Biochemist: This site on a winged helix-turn-helix domain from Gammaproteobacteria mixes greasy helical surface with arginines and acidic loop residues. How does a nanobody cover the hydrocarbon while still satisfying the polar groups?

The target sequence is MSPRLTRLAAVLAAGPITREQADVIAPASNGPHYIGELRRKLGIELECDRVPFVTKDNTPSWYGRYTPTLKERAKLRAFVIEQGGSLDD

The starting nanobody, numbered sequentially along its chain, is EVQLQASGGGLVQPGGSLRLSCAASGISVRDYSMSWYRQAPGKQREVVATIFSIGITGYQDSVEGRFTISRDMAKNTVYLQMNSLKPEDTAVYFCNALRLEGGREEYWGQGTQVTVSS

Predicted starting complex, target first:
């Protein structure tokens, strides 16, 4: 029963987040661990996209983005409610 | 034009407190993930705290329990209350707004200097 796991689920239920944002909820850069737990517990994929961007010195780069599907967001919402959590619309 | 105006930095003794403010214009802070980042000399910029659009907050381990991010929707302003300040908190602090719906939308404020010296 992790309050951080529940918070991560709630944020993901509301829409896409970056990998850095997941790490802020799950400190010590432990976002991937908590993402993995949600995948296993809920049987969901939580696809992580590589999103391209250009750095301030014009170097091509990318960042990771988790984009739950609508079906996955419904499962995340149910999980949060089951844990006694609160959700915004 | 979107602007994020950071203020509230200063010189403070160890154990002291400061409150940073980030006044936003051109966007509503409700609709964005709002973050404070910091960058110390010779180091990479790092996220300190985030408040998501749904009101959930997250913190870097080194500041959790000492710093509190909050927002005031009526003033369209995000705050970082910094308590129990330590010399390692010395850095330039930056306000950031990020929204990923419909593509990446990101804005940065100018930095405000925080110096904690014994």
């Amino acid at each position: 029963m992790s309050p951080r796991l529940t918070r991560l689920a709630a944020v993901l239920a509301a829409g896409p987040i970056t990998r850095e944002q997941a790490d802020v909820i799950a400190p010590a850069s432990n976002g991937p661990h908590y993402i993995g737990e949600l995948r296993r517990k809920l049987g969901i994929e939580l696809e992580c996209d590589r999103v391209p961007f250009v750095t301030k010195d014009n170097t091509p780069s990318w960042y990771g983005r988790y984009t739950p599907t609508l079906k996955e967001r419904a499962k995340l919402r149910a999980f949060v409610i089951e844990q006694g959590g609160s959700l915004d619309d | 034009e979107v602007q994020l105006q950071a203020s509230g930095g200063g010189l403070v003794q160890p154990g002291g407190s400061l409150r940073l403010s980030c006044a936003a214009s051109g966007i509503s802070v409700r609709d964005y993930s709002m973050s404070w980042y910091r960058q110390a000399p010779g180091k990479q910029r790092e996220v300190v705290a985030t408040i998501f659009s749904i009101g959930i907050t997250g913190y870097q381990d080194s500041v959790e329990g000492r710093f509190t991010i909050s927002r005031d929707m009526a003033k369209n302003t995000v705050y970082l209350q910094m308590n129990s300040l330590k010399p390692e908190d010395t850095a330039v602090y930056f306000c950031n707004a990020l929204r990923l719906e419909g593509g990446r939308e990101e804005y940065w404020g100018q930095g405000t200097q925080v110096t904690v010296s014994s």

Structural biologist: Every structure here is computed, and every effect on binding is judged from those models rather than measured. Initially, the binder's CDR2 lies across the target helices around V11 and I25, and CDR3 sits near target P16 and Y63. Binder framework residues Y37 and E64 engage target E20 and R4. Each mutant is compared with the parent sequence, the best binder design up to that point.

Biochemist: What happens with T57→S and L100→R?

Structural biologist: T57 in CDR2 only grazes target R7, while L100 in CDR3 rests against target P16, I17, T18 and R65. The pair is predicted to diminish binding sharply, and no reliable complex emerges. An arginine beside target R65 could be repelled, though the mutations aren't tested separately.

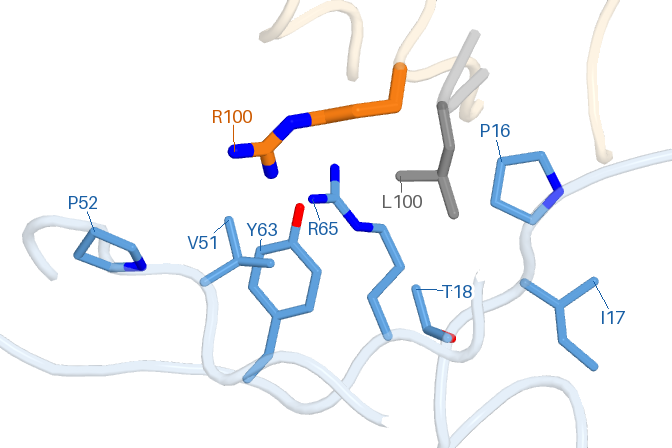
Binder L100→R, overlaid on the parent's pose near target P16, I17, T18 and R65, with the old side chain gray, the new one orange and target residues blue. The close-ups each come from a single predicted structure, whose polar contacts are dashed; the description keeps to bonds found in a majority of the models.

Biochemist: How about S33→T with I54→S?

Structural biologist: S33 in CDR1 hydrogen-bonds to target Q21, and I54 in CDR2 covers target A10, V11 and A14. Predicted affinity is lower. T33 loses the hydrogen bond, and S54 merely brushes target L87 and D88. Giving up either the polar anchor or the hydrophobic cover could be responsible.

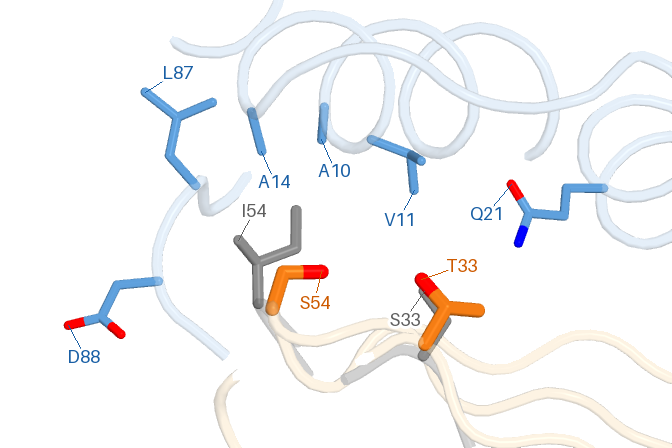
Binder I54→S and S33→T with target A10, V11, A14, Q21, L87 and D88.

Biochemist: And L100→Y together with R104→L, both in CDR3?

Structural biologist: L100 occupies the patch around target P16, and R104 lies against target Y63. This is predicted to be very harmful, leaving the binder's placement uncertain. Tyrosine may be too bulky, or leucine may poorly replace arginine against an aromatic ring.

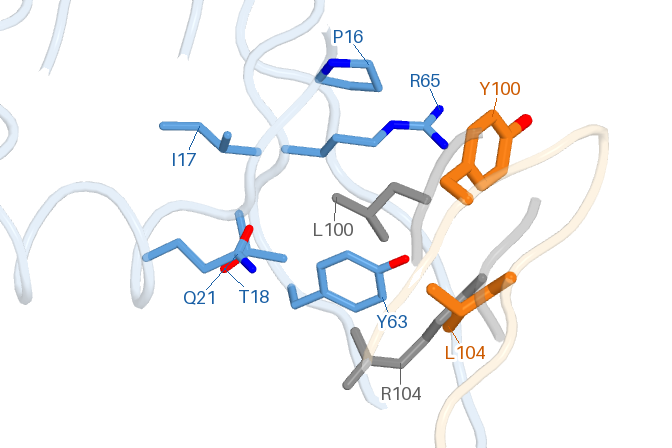
Binder L100→Y and R104→L, overlaid on the parent's pose near target P16, T18, Y63 and R65.

Biochemist: What about I54→S, I56→L and G58→A in CDR2?

Structural biologist: I54 covers target A10, V11 and A14, I56 meets target R7 and V11, and G58 hardly reaches target V24. The combination is predicted to boost binding and becomes the parent sequence. S54 now contacts target D88 and forms a backbone-to-backbone hydrogen bond with D89. L56 covers target A10, V11 and D88, and A58 fits against target V24 and I25. T57's backbone bonds to target R7, although V47 loses target E20 and Y59 loses its backbone bond to target V24. Perhaps serine works here because leucine takes over the hydrophobic cover, but the credit belongs to all three together.

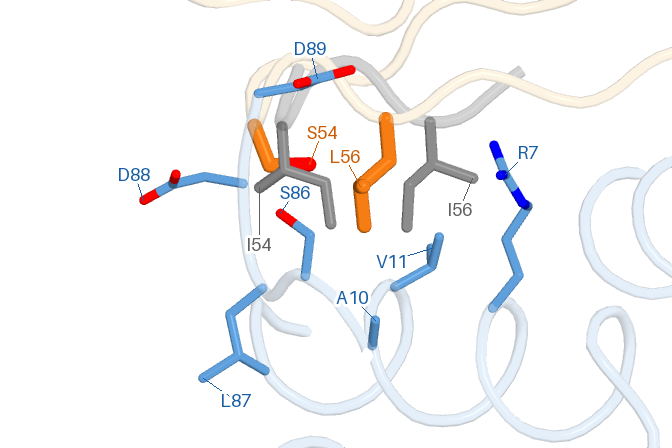
Binder I56→L and I54→S with target R7, A10, V11, D88 and D89.

Biochemist: Suppose we take A58→G with R104→E?

Structural biologist: A58's methyl group touches target V24 and I25, and R104 leans on target Y63. Predicted affinity is far lower, with no dependable binding arrangement. Removing the methyl probably leaves a gap, and glutamate should suit an aromatic face less well than arginine does. Either could matter.

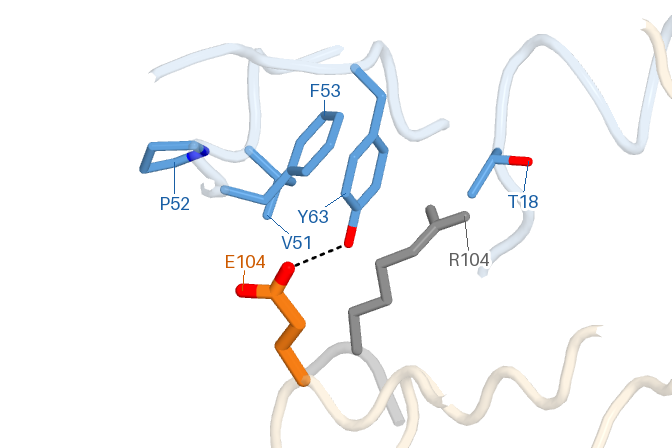
Binder R104→E near target F53 and Y63.

Biochemist: What do S33→N and F52→L do?

Structural biologist: S33 bonds to target Q21, and the ring of F52 in CDR2 sits among target V11, Q21 and I25. Together they are predicted to diminish binding greatly, and the model cannot place the binder convincingly. Leucine may underfill the ring's space, while asparagine may misalign the hydrogen bond.

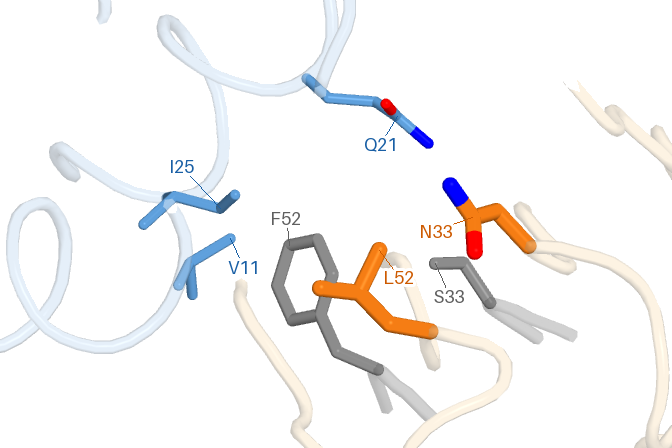
Binder F52→L and S33→N with target V11, Q21 and I25.

Biochemist: And L98→Q alone?

Structural biologist: L98 in CDR3 makes only glancing contact with target T18 and Q21. The mutation is predicted to be harmful. Glutamine touches them just as lightly, but S33's hydrogen bond to target Q21 disappears. Leucine therefore seems to support a neighboring interaction, which a polar amide may disturb.

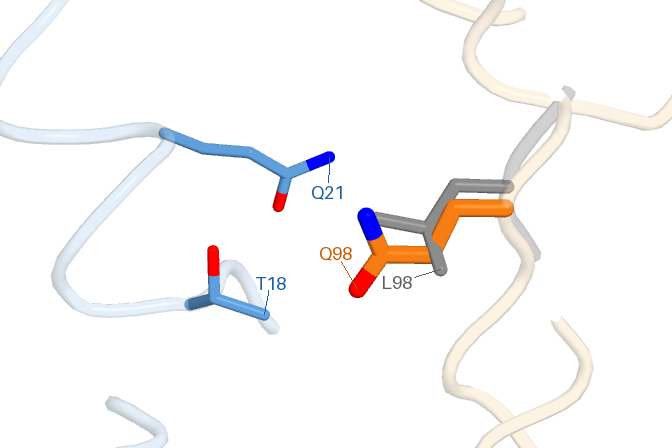
Binder L98→Q beside target T18 and Q21.

Biochemist: What does L100→V do?

Structural biologist: In this parent, L100 contacts target P16, I17, T18 and Y63. Predicted affinity is higher, so V100 joins the parent sequence. Valine keeps those partners and adds target R65, including a hydrogen bond from the binder's backbone. The shorter, branched side chain probably lets the loop approach more closely while staying hydrophobic.

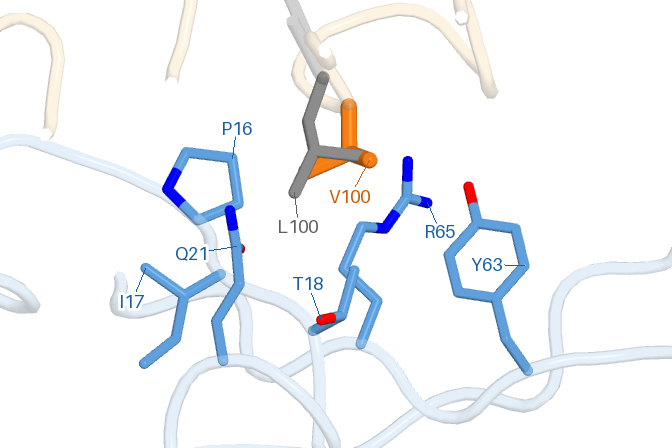
Binder L100→V with target P16, I17, T18, Y63 and R65.

Biochemist: How does L56→I fare with R104→P?

Structural biologist: L56 spans target A10, V11, L87 and D88, and R104 lies against target F53 and Y63. The pair is predicted to be strongly harmful. I56 keeps A10 and V11 but trades the target's tail for R7, while P104 swaps target F53 for V51. Binder D61 gains contact with target P27, and G102 a backbone bond to target R65, but these apparently cannot offset the lost contacts or proline's constraint on the loop.

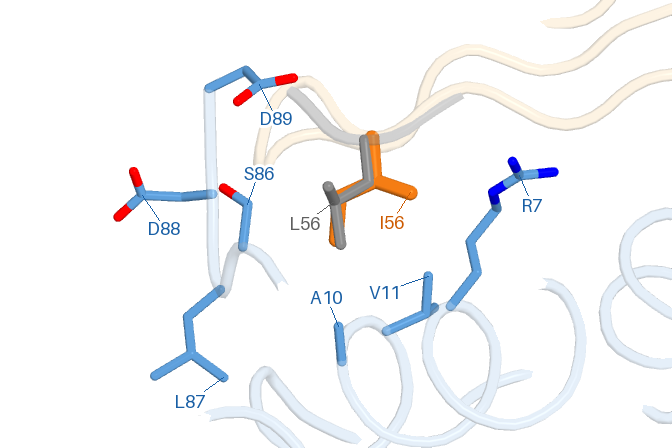
Binder L56→I with target R7, A10, V11, L87 and D88.

Biochemist: What of G55→N, T57→S and E101→L?

Structural biologist: In CDR2, G55 skims target D89 and T57 skims target R7, while E101 in CDR3 rests on target P16. Predicted affinity is lower. N55 settles against D89, S57 lightly touches R7 and D89, and L101 stays on P16. However, binder S54 loses target D88, so the mutations may unsettle CDR2's fit against the tail.

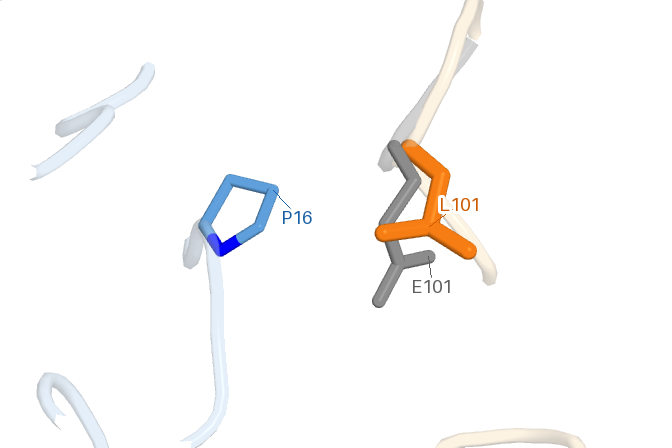
Binder E101→L beside target P16.

Biochemist: And S53→P with G103→V?

Structural biologist: S53 in CDR2 has no lasting target contact, and G103 in CDR3 only brushes target Y63 and R65. These mutations are predicted to be helpful, and both enter the parent sequence. Neither new residue touches the target consistently, but G102's backbone gains a hydrogen bond to target R65. That bond also appears in the previous R104→P mutant, so contacts alone hardly explain this. Proline and valine both restrict backbone motion and may hold the loops in suitable shapes.

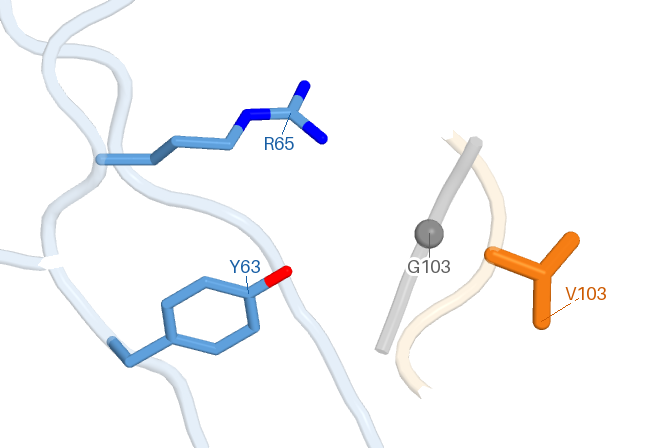
Binder G103→V near target Y63 and R65.

Biochemist: What follows from G55→P and A58→M?

Structural biologist: G55 sits at the fringe of target D89, and A58 nestles against target V24 and I25. This mutant is predicted to diminish binding severely. P55 contacts target D88, and M58 reaches target R7 and I25 but leaves V24. Binder L56 loses target D88, and Y37 loses its hydrogen bond to target E20. Methionine may wedge the surfaces apart, or proline may distort the turn.

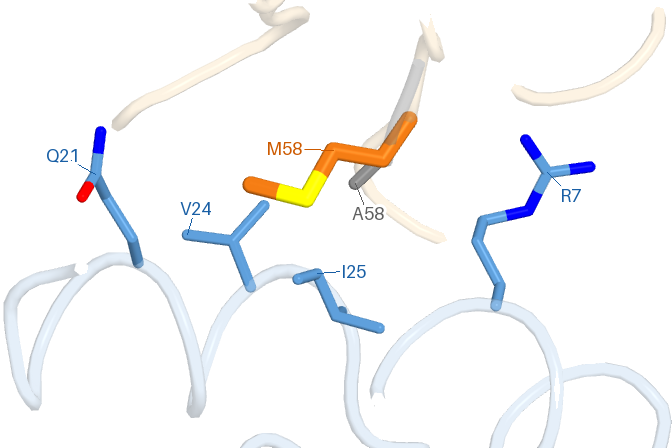
Binder A58→M with target R7, V24 and I25.

Biochemist: What about T50→H by itself?

Structural biologist: T50 in CDR2 makes faint contact with target V24. Predicted affinity falls a long way. Histidine presses against target Q21 and hydrogen-bonds to it, but Y37's bond to target E20 is lost. The larger ring probably shifts the interface, so a new hydrogen bond need not be a net gain.

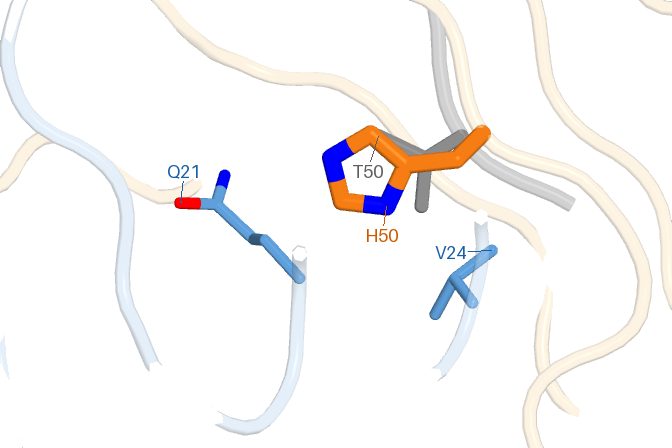
Binder T50→H beside target Q21 and V24.

Biochemist: How do F52→M and R104→Y compare with the parent?

Structural biologist: F52 sits among target V11, Q21 and I25, and R104 meets target F53 and Y63. The pair is predicted to be highly harmful, and no trustworthy complex forms. Flexible methionine may not reproduce a flat ring's fit, and tyrosine lacks arginine's charge and flexibility.

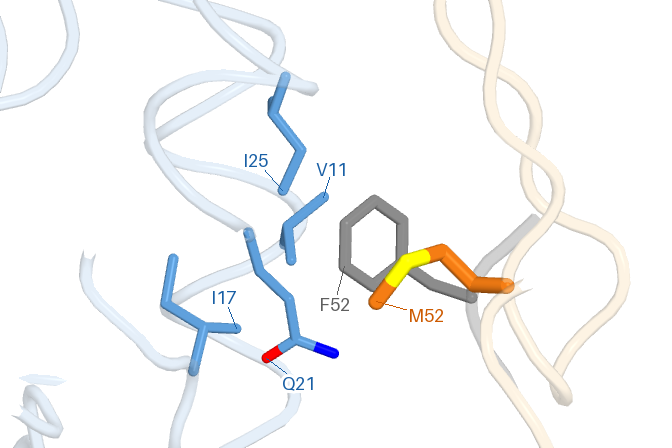
Binder F52→M with target V11, I17, Q21 and I25.

Biochemist: And T57→M with L98→I?

Structural biologist: T57's backbone bonds to target R7, while L98 grazes target T18 and Q21. Predicted affinity is much lower. M57 loses that bond, and I98 remains peripheral. Binder L56 also loses target D88, and V100 loses target P16. Both positions may matter mainly by positioning their neighbors.

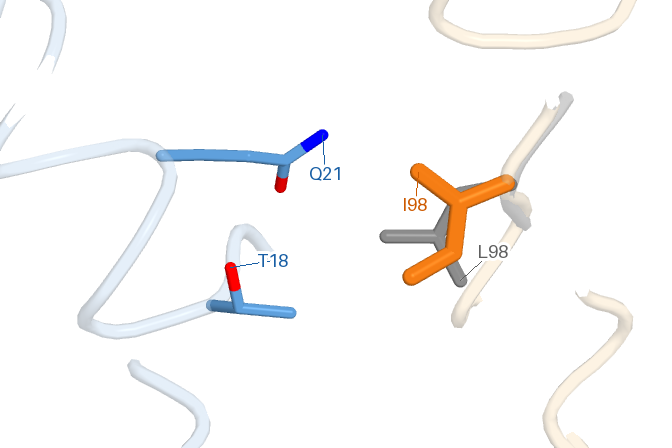
Binder L98→I beside target T18 and Q21.

Biochemist: What if F52→L is paired with T57→S?

Structural biologist: F52 bridges target V11, Q21 and I25, and T57 makes its backbone bond to target R7. The mutations are predicted to diminish binding drastically, with no convincing placement of the binder. Both F52→L mutants behave this way despite different companion mutations, which suggests the ring matters, although serine may contribute.

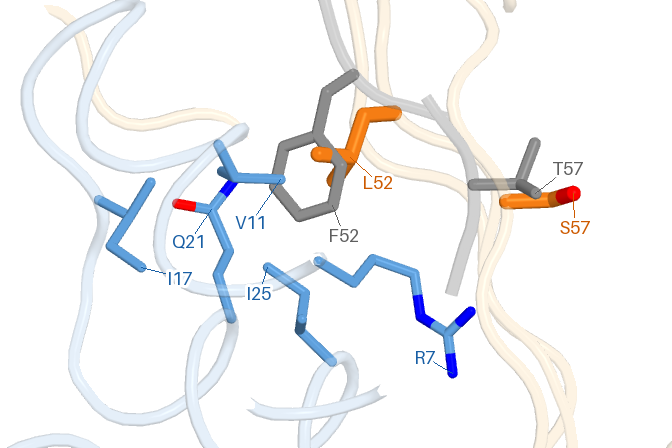
Binder F52→L and T57→S with target R7, V11, Q21 and I25.

Biochemist: What about L56→I, A58→G and V100→L, which restore starting residues?

Structural biologist: L56 covers target A10, V11, L87 and D88, A58 meets target V24 and I25, and V100 occupies the patch from target P16 to R65. Predicted affinity is far lower. I56 exchanges L87 and D88 for R7 and D89, G58 scarcely reaches its partners, and L100 loses R65. Binder V47 and Y59 regain their starting contacts, but D61's salt bridge to target R4 and G102's bond to target R65 vanish. Both loops seem to fit less snugly.

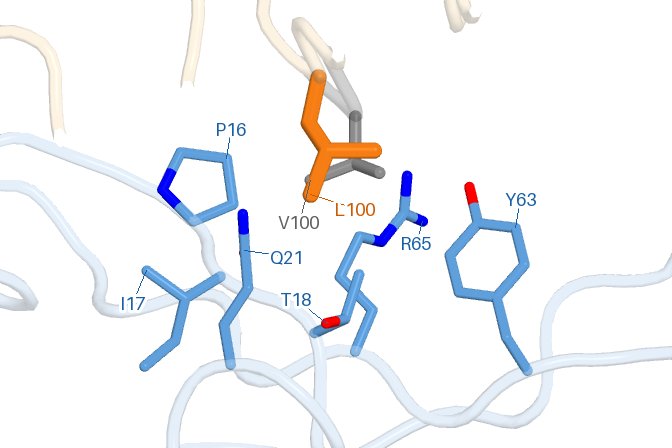
Binder V100→L with target P16, I17, T18, Y63 and R65.

Biochemist: And F52→Y with S54→D?

Structural biologist: F52 lies against target V11, Q21 and I25, while S54 contacts target D88 and bonds to D89's backbone. This is predicted to be very harmful, and the complex cannot be modelled reliably. Tyrosine may bury a hydroxyl among greasy groups, and aspartate may be repelled by the target's acidic tail.

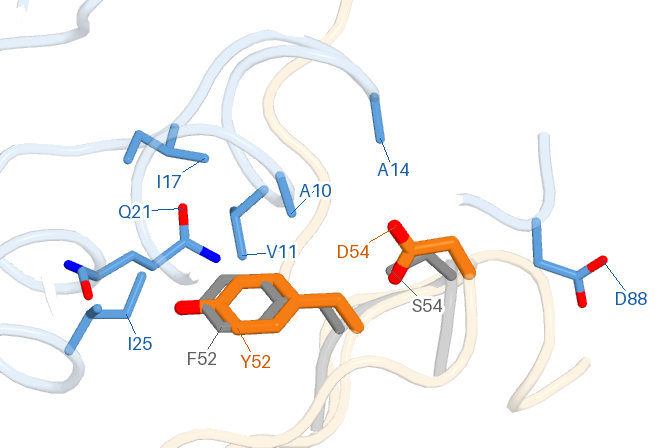
Binder F52→Y and S54→D with target V11, Q21, I25 and D88.

Biochemist: Which design comes out best overall?

Structural biologist: The one carrying S53→P, I54→S, I56→L, G58→A, L100→V and G103→V. Its predicted affinity is far higher than the starting nanobody's, and its interface is modelled with confidence.

Its sequence is EVQLQASGGGLVQPGGSLRLSCAASGISVRDYSMSWYRQAPGKQREVVATIFPSGLTAYQDSVEGRFTISRDMAKNTVYLQMNSLKPEDTAVYFCNALRVEGVREEYWGQGTQVTVSS

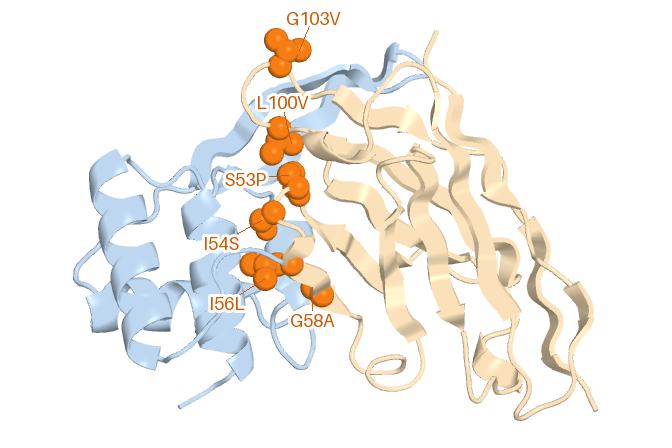
The whole final complex, with the target pale blue, the binder pale orange and side chains that differ from the start as orange spheres.

Biochemist: So what does this target want from a binder?

Structural biologist: The predictions favor closely fitted hydrophobic side chains in CDR2: phenylalanine at 52 against target V11, Q21 and I25, leucine at 56 reaching from target A10 and V11 to the tail, and alanine at 58 against target V24 and I25. Alongside those, a small, neutral serine at 54 suits target D88 and D89. In CDR3 they favor compact valine at 100, backbone hydrogen bonds to target R65, and arginine at 104 against target F53 and Y63. P53 and V103 are favored as a pair, perhaps for loop shape.

Around that core, the models favor keeping the binder's polar anchors: S33 to target Q21, Y37 to target E20, T57's backbone to target R7, and D61 and E64 to target R4. They disfavor histidine at 50 and glutamine at 98. Less certainly, because these mutations only appear in combinations, they argue against replacing F52 or R104, adding bulk at 58 or 100, and placing like charges beside target R65 or the acidic tail.